User: The target is Replication factor A protein 3 from Puccinia.

Target sequence: MDVPTPRVSSSLLGQYVGQVVRISGKVISLSPELLIESSDGGQVTVGDSAACGTEITDEFIELVAKVETETRVKALDCSNLGDKYDLKLAQAVVDIIHNPNLRCERAPCF

Starting antibody Fv: VH: QVQLQESGPGLVKPSETLSLTCTVSGFSVSQGLQHWVRQAPGKGLEWLGVITYGGKTHYNTPFTSRLTISVDTSKNQFSLKLSSVTAADTAVYYCARFFIGQSYHWGQGTLVTVSS VL: EIVLTQSPDFQSVTPKEKVTITCRASQSVSNRLHWYQQKPDQSPKLLIKHADTLLSGIPSRFSGSGSGTDFTLTINSLEAEDAATYYCQQVKSKPKTFGQGTKLEIK

Predicted structure:
């Protein structure tokens, strides 16, 4: 069954181990591995950042990544989001997507 | 405070290799992007190349056969080597550093003269 | 390679006047364009990143606009200290080329 790539923050990674997710964050460190601060404040270590075809140049990025652990993902793609990206708004979107009070019976409303 | 300082010989003979080092303080060379730019006397700015945080190099097309950019993380330095120089390579050479999300930091520049 | 063409090459200006410098790219660079100021015998100083974002410590009389291929640097009320050469640089793709420069002098 094909499902959309879920948009998550760091606290949700444990639920998605082995799956591909979208996660946005602030770049904290580029070496020895890419380290981001997720929209919810948790830190995420990103393996295989060389798989990104895009050079990381911006303070904020979005990843498409396979979840390995609660704190670690493997990058599949990345995008630069600029230096004015709003992480609080990004977290609000994640919260809405995953809020059980906004889900219809047996399926998400979105 | 981030500071960059170019160092190396100010005079290089034609056909020899121009070699410069940029010493960085206040930040690690393993973070961000390390650039070299030059400016011939009375001319505009010319981008030479970059070494990325992943160790990849990218050189401007006219320099792909002559230019090497490298990094020494233990000394917090990055370097430029330009082989087979001619008088056309006489310029002020700048090292520059892009820090993610903020700005480039530039060295003061060093004049390198290619002359017999 | 993306060629950047600045206009004008040179302008002699009176203090307090508005100055406009343009930069045209040979292909789209999105908003990935920087503006630099260079005074004689000094290194370039970044004024504006990503077309319109003024760096901290740069006077508010400087502004930038544009996207795609056409970009403008504006100095709304020129000060004597603004006499310099101004460069645009595209950072969309490698090589990260510069415009040829625009020299501003004070009358």
């Amino acid at each position: 069954m094909d499902v959309p790539t879920p948009r998550v923050s760091s606290s949700l990674l444990g639920q998605y181990v082995g799956q591909v997710v979208r996660i946005s964050g602030k770049v904290i460190s580029l070496s020895p591995e890419l380290l981001i601060e997720s929209s919810d404040g948790g830190q995420v270590t990103v393996g295989d950042s060389a798989a990104c075809g895009t050079e990381i140049t911006d303070e904020f990025i979005e990843l498409v990544a396979k979840v390995e652990t609660e704190t670690r993902v493997k990058a599949l793609d990345c995008s630069n989001l600029g230096d004015k990206y709003d992480l609080k708004l990004a977290q609000a979107v994640v919260d809405i997507i995953h809020n059980p009070n906004l889900r219809c019976e047996r399926a998400p409303c979105f | 405070q981030v500071q960059l300082q170019e160092s190396g010989p100010g005079l290089v003979k034609p056909s020899e290799t121009l070699s410069l080092t940029c010493t960085v303080s206040g930040f690690s060379v393993s973070q961000g992007l390390q650039h070299w730019v030059r400016q011939a006397p009375g001319k505009g700015l010319e981008w030479l190349g970059v070494i990325t945080y992943g160790g990849k190099t990218h050189y401007n097309t006219p320099f792909t056969s002559r230019l090497t950019i490298s990094v020494d993380t233990s000394k917090n330095q990055f370097s430029l080597k330009l082989s087979s120089v001619t008088a056309a390579d006489t310029a002020v050479y700048y090292c520059a550093r892009f820090f993610i999300g903020q700005s480039y930091h530039w060295g003061q520049g060093t004049l390198v003269t290619v002359s017999s | 390679e993306i060629v950047l063409t600045q206009s004008p090459d040179f302008q002699s200006v009176t203090p307090k006047e508005k100055v406009t410098i343009t930069c045209r790219a040979s292909q789209s660079v999105s908003n990935r364009l920087h503006w630099y100021q260079q005074k004689p015998d000094q290194s370039p100083k970044l004024l504006i990143k990503h077309a319109d974002t003024l760096l901290s410590g740069i006077p508010s009389r400087f502004s930038g606009s544009g996207s795609g291929t056409d970009f403008t640097l504006t100095i709304n009320s020129l000060e004597a200290e603004d006499a310099a050469t101004y460069y645009c640089q595209q950072v969309k793709s490698k090589p990260k080329t510069f415009g040829q420069g625009t020299k501003l002098e004070i009358k």

Every structure and binding outcome here comes from computation, not from experimental measurement.

What does Y to N at position H:53 do, numbering sequentially along the heavy (H:) and light (L:) chains and leaving target residues unprefixed?

Model: It is predicted to be very harmful, so the starting design stays. H:Y53, in CDR-H2, rests against the target's L30 and I56 and hydrogen-bonds to the I56 backbone. The mutant cannot be placed reliably on the target, but asparagine is probably too short to span those loop residues.

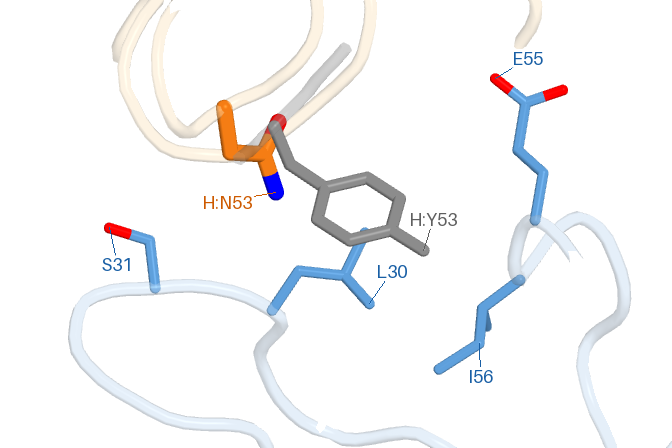
Y to N at position H:53, overlaid on the earlier pose, with the old side chain gray, the new one orange and target residues L30, S31, E55 and I56 blue. Each close-up shows one of several predicted models, with close polar atoms joined by dashes; a bond that most other predictions lack is treated as absent in the text.

User: What about I to P at position H:100?

Model: Predicted affinity increases, making this the best design so far. Both residues at this CDR-H3 position lie against L30, I56, T57 and D58, so the contacts do not explain the gain. Proline restricts the backbone and may hold the loop in a suitable shape.

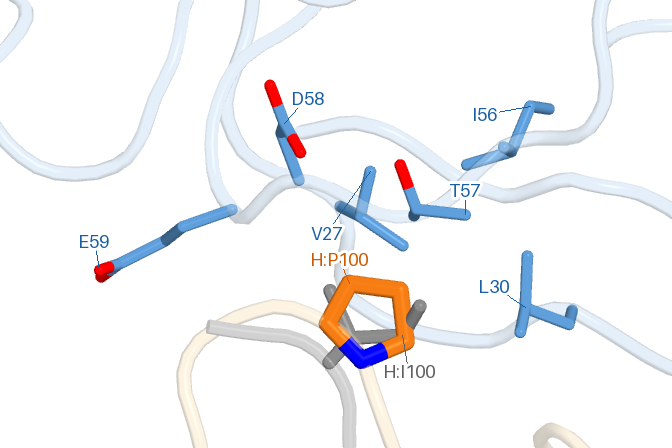
I to P at position H:100, with target residues L30, I56, T57 and D58.

User: With that proline in place, how does Y to N at position H:53 fare?

Model: The modelled interaction gets weaker, and tyrosine stays. Asparagine still touches L30, but it bonds to the backbone of L30 instead of I56. Elsewhere, H:F99 meets S29 and L:K96 forms a salt bridge with E55, which apparently does not make up for losing tyrosine's ring and reach.

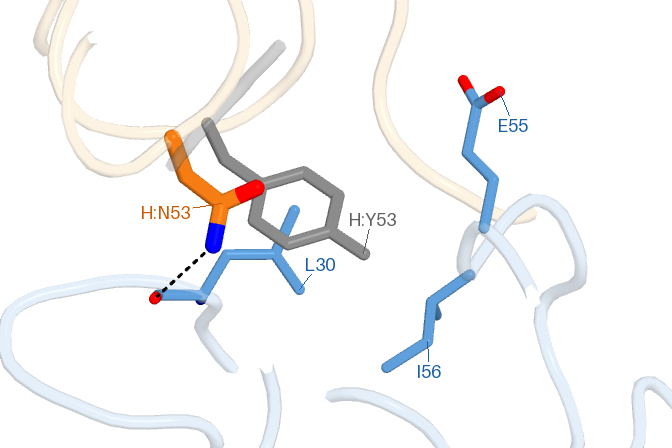
Y to N at position H:53, with target residues L30, E55 and I56.

User: And R to N at position L:32?

Model: This is predicted to destabilize the complex greatly and is not kept. L:R32, in CDR-L1, forms a salt bridge with D58. There is no dependable model of the mutant complex, though a short, neutral amide could not supply that charge pairing.

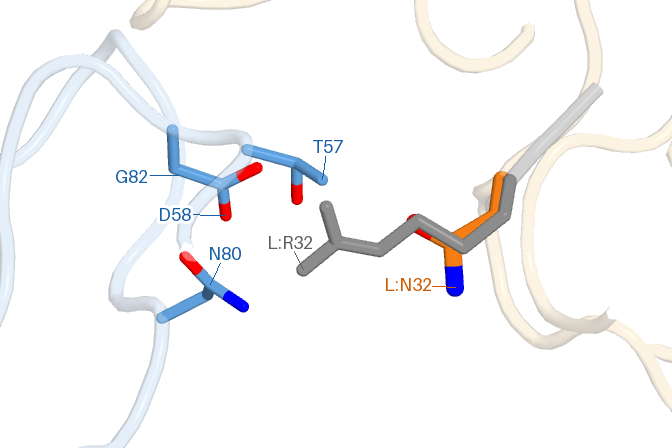
R to N at position L:32, overlaid on the earlier pose, with target residues T57, D58 and N80.

User: What happens with Q to A at position H:31?

Model: Predicted affinity decreases sharply, so glutamine remains. From CDR-H1, it hydrogen-bonds to S29 and to the backbone of L30 and S31, while nestling against the latter residues. The mutant's placement is uncertain, but alanine's methyl group cannot make those bonds, which likely accounts for the drop.

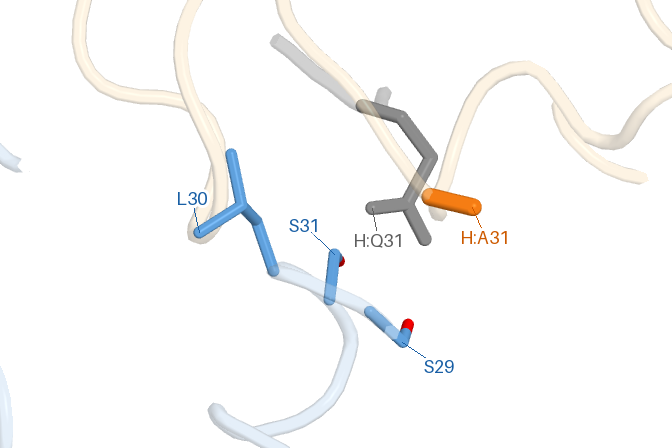
Q to A at position H:31, with target residues S29, L30 and S31.

User: How about R to K at position L:32?

Model: The mutation is predicted to diminish binding, and arginine is retained. Lysine still forms the salt bridge with D58, so positive charge alone seems insufficient. Arginine's broad, flat guanidinium group may meet the carboxylate with better geometry.

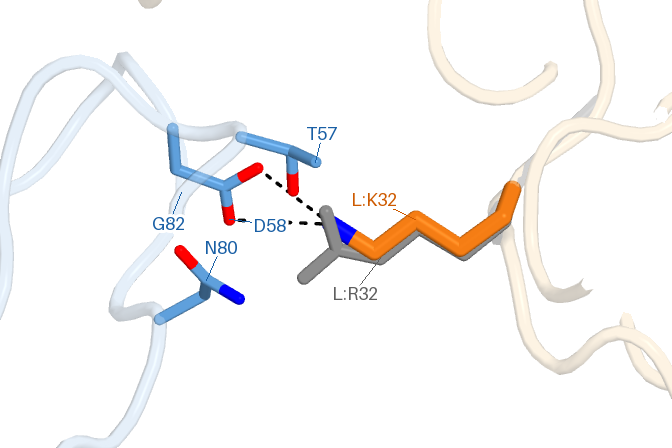
R to K at position L:32, with target residues T57, D58 and N80.

User: What does P to Y at position H:100 do?

Model: The modelled interaction gets much weaker, so proline stays. It fits against L30 and the loop from I56 to D58, whereas the tyrosine mutant has no trustworthy bound arrangement. A large aromatic ring may crowd this spot, and any backbone restraint from proline would also go.

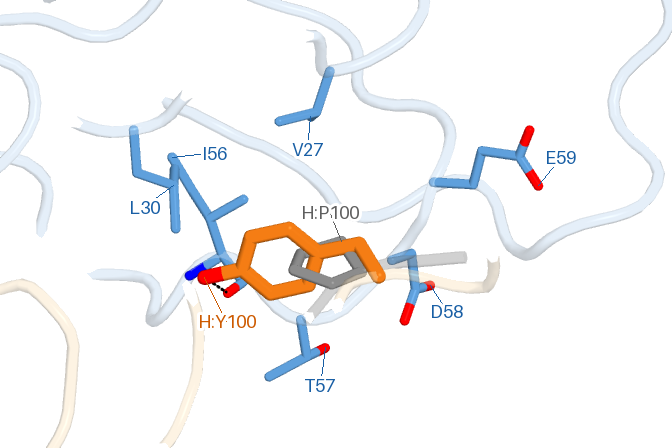
P to Y at position H:100, with target residues L30, I56, T57 and D58.

User: And Y to H at position H:53?

Model: It is predicted to be harmful and is left behind. Histidine touches L30 and S31, and L:K96 gains a salt bridge with E55. Like asparagine, however, histidine bonds to the L30 backbone in place of the I56 backbone. This suggests that a ring alone is not enough, and that tyrosine's length and hydroxyl matter.

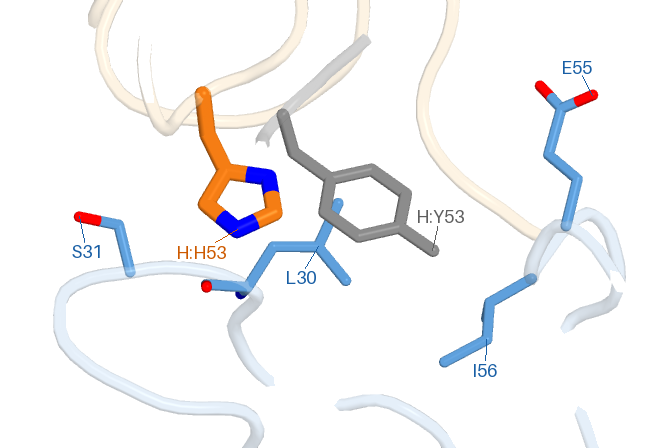
Y to H at position H:53, with target residues L30, S31, E55 and I56.

User: What if Y to M at position H:53 comes with D to W at position L:52?

Model: Together they are predicted to destabilize the complex severely, and neither is kept. In the best design so far, H:Y53 links L30 to the I56 backbone, while L:D52 in CDR-L2 forms a salt bridge with K84. Methionine lacks the hydroxyl and tryptophan lacks the charge. Either or both could be responsible, and the mutant's structure is too uncertain to show new contacts.

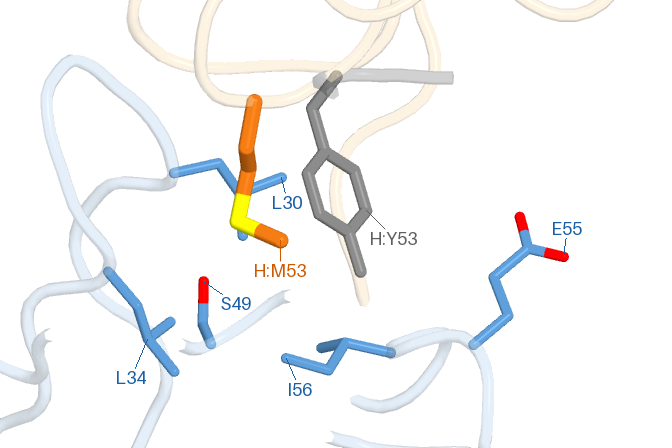
Y to M at position H:53, with target residues L30, L34, S49, E55 and I56.

User: How does L to Y at position H:33 turn out?

Model: It is predicted to boost binding, and this mutant becomes the best design so far. Leucine at this CDR-H1 position leans on E55. Tyrosine keeps that contact and adds a hydrogen bond to the I56 backbone, while H:Y53 loses its own bond there.

H:Q31 also settles against S29, H:F99 reaches V27 and L:K96 pairs with E55. The gain may therefore reflect a wider adjustment of the fit as well as the new hydroxyl.

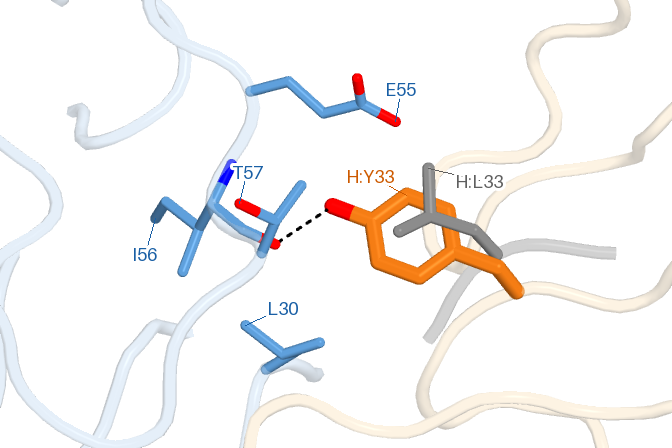
L to Y at position H:33, with target residues L30, E55, I56 and T57.

User: What about G to L at position H:54 together with T to D at position L:53?

Model: The pair is predicted to stabilize the complex, so both join the best design so far. Glycine has no consistent target contact, whereas H:L54 reaches A50 in a helix. L:D53 still lies against K84, but gives up threonine's hydrogen bond to it and sits near the similarly charged D83. Meanwhile H:Y53 regains its bond to I56, H:P100 loses contact with V27, and the bridge from L:K96 to E55 goes.

The added hydrophobic contact is a plausible source of the gain, but neither mutation appears alone, so the credit cannot be assigned.

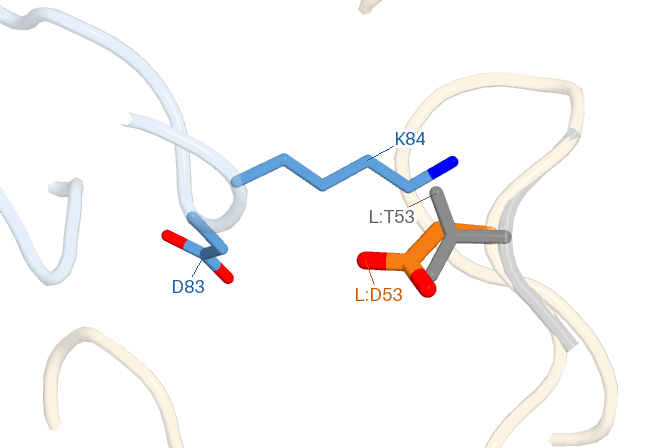
T to D at position L:53, with target residues D83 and K84.

User: Then what does D to Q at position L:53 do?

Model: Predicted affinity is essentially unchanged, and aspartate stays. Glutamine keeps the contact with K84 and removes the negative charge beside D83. That repulsion seems to cost little, perhaps because the neighbouring K84 offsets it.

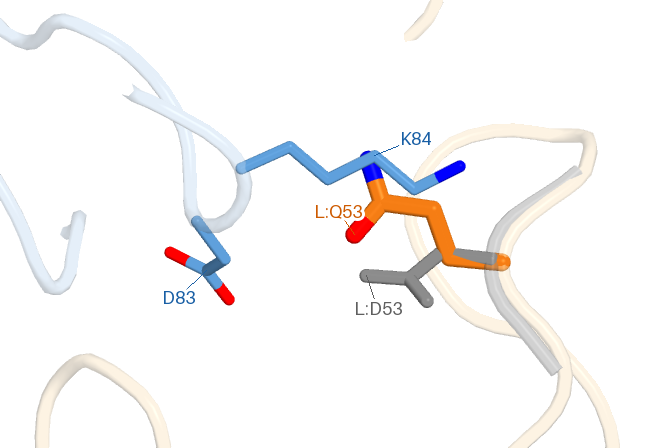
D to Q at position L:53, with target residues D83 and K84.

User: And S to D at position H:30 with Y to N at position H:53?

Model: The modelled interaction gets weaker, so neither is carried forward. H:S30 only grazes S31, while H:D30 sits against it and hydrogen-bonds to it through its own backbone. H:N53 keeps touching L30 and bonds to S31 and the L30 backbone, but lacks tyrosine's link to I56.

Elsewhere, H:Y33 meets L30, H:P100 meets V27 and L:K96 pairs with E55, while H:L54 leaves A50 and L:D52 loses its bridge to K84. The result fits the other H:N53 mutants, although the aspartate's own effect is unknown.

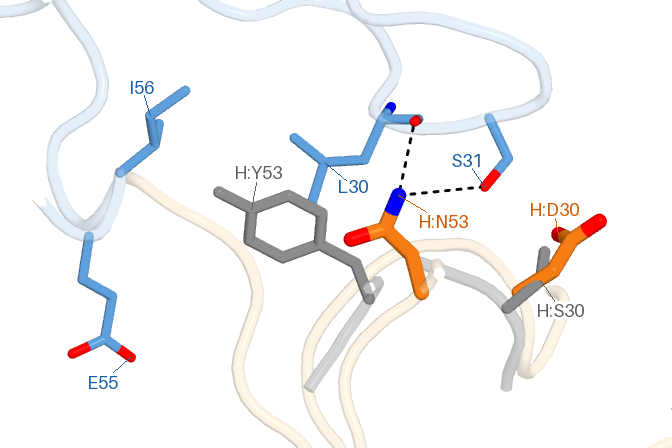
Y to N at position H:53 and S to D at position H:30, with target residues L30, S31, E55 and I56.

User: What happens with S to G at position L:30?

Model: It is predicted to be harmless but offers no gain, so serine remains. Neither residue at this CDR-L1 position makes lasting contact with the target, which probably explains the indifference.

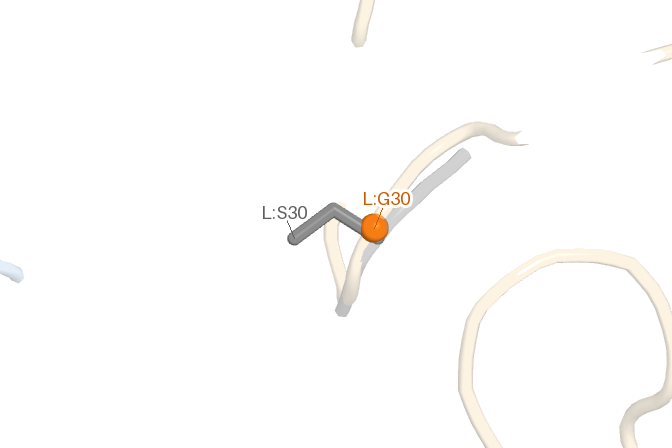
S to G at position L:30, with no target residue close enough to be drawn.

User: How about F to Y at position H:99 with D to E at position L:53?

Model: Predicted affinity decreases, and both are set aside. H:F99, in CDR-H3, lies along V27, I28, S29 and L30. Tyrosine gains a hydrogen bond to the I28 backbone but stays packed only against L30. H:Q31 also loses its close fit against S29, and H:Y53 its bond to I56.

L:E53 behaves much like aspartate, touching K84 near D83. The new hydroxyl may shift the ring off the target's strand, though the paired mutations leave the cause unresolved.

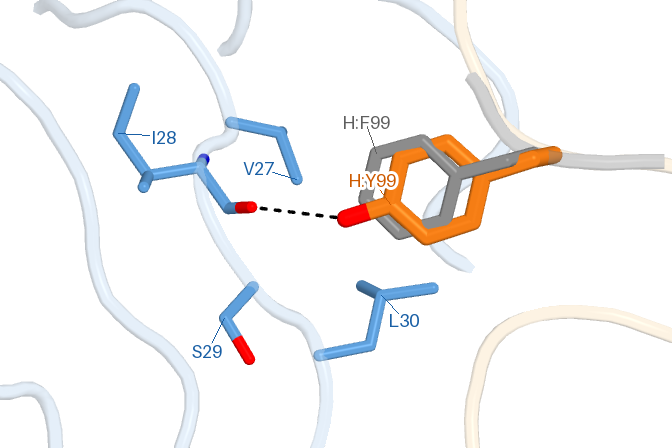
F to Y at position H:99, with target residues V27, I28, S29 and L30.

User: Which design ranks highest overall?

Model: It is the one combining I to P at position H:100, L to Y at position H:33, G to L at position H:54 and T to D at position L:53. Its predicted binding is far stronger than the starting design's, and its interface is modelled with confidence.

Final sequence: VH: QVQLQESGPGLVKPSETLSLTCTVSGFSVSQGYQHWVRQAPGKGLEWLGVITYLGKTHYNTPFTSRLTISVDTSKNQFSLKLSSVTAADTAVYYCARFFPGQSYHWGQGTLVTVSS VL: EIVLTQSPDFQSVTPKEKVTITCRASQSVSNRLHWYQQKPDQSPKLLIKHADDLLSGIPSRFSGSGSGTDFTLTINSLEAEDAATYYCQQVKSKPKTFGQGTKLEIK

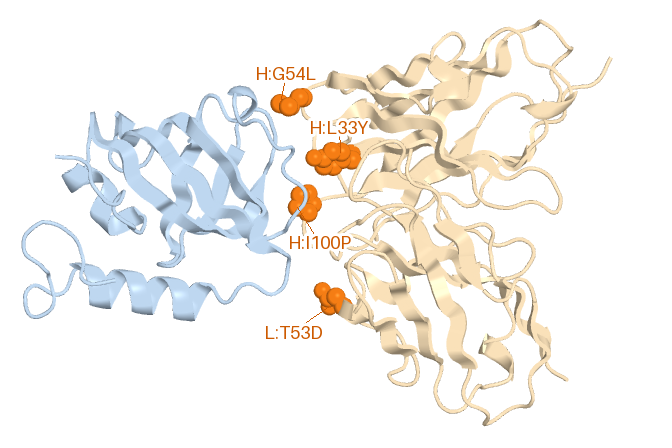
The whole final complex, with the target pale blue, the binder pale orange and the side chains that differ from the start as orange spheres.

User: What does this target want from a binder?

Model: The predictions favor a heavy chain that combines close packing with hydrogen bonds to the target's backbone. Along V27 to S31, that means glutamine at H:31 for bonding and phenylalanine at H:99 for packing. Around L30 and E55 to D58, they favor tyrosines at H:33 and H:53, both reaching the I56 backbone, and a compact proline at H:100. H:F98 against T57 and H:L54 against A50 extend the surface, though their separate contributions are unknown.

The light chain supplies complementary charges. Arginine at L:32 is preferred opposite D58, and the model also pairs L:K49 with D83, L:D52 with K84 and L:K94 with E55. There is some latitude at L:30, which accepts serine or glycine, and at L:53, which accepts aspartate or glutamine.

The predictions argue against asparagine or histidine at H:53, alanine at H:31, tyrosine at H:100, and asparagine or even lysine at L:32. Methionine at H:53, tryptophan at L:52 and tyrosine at H:99 also look unfavorable, although that evidence comes only from paired mutations.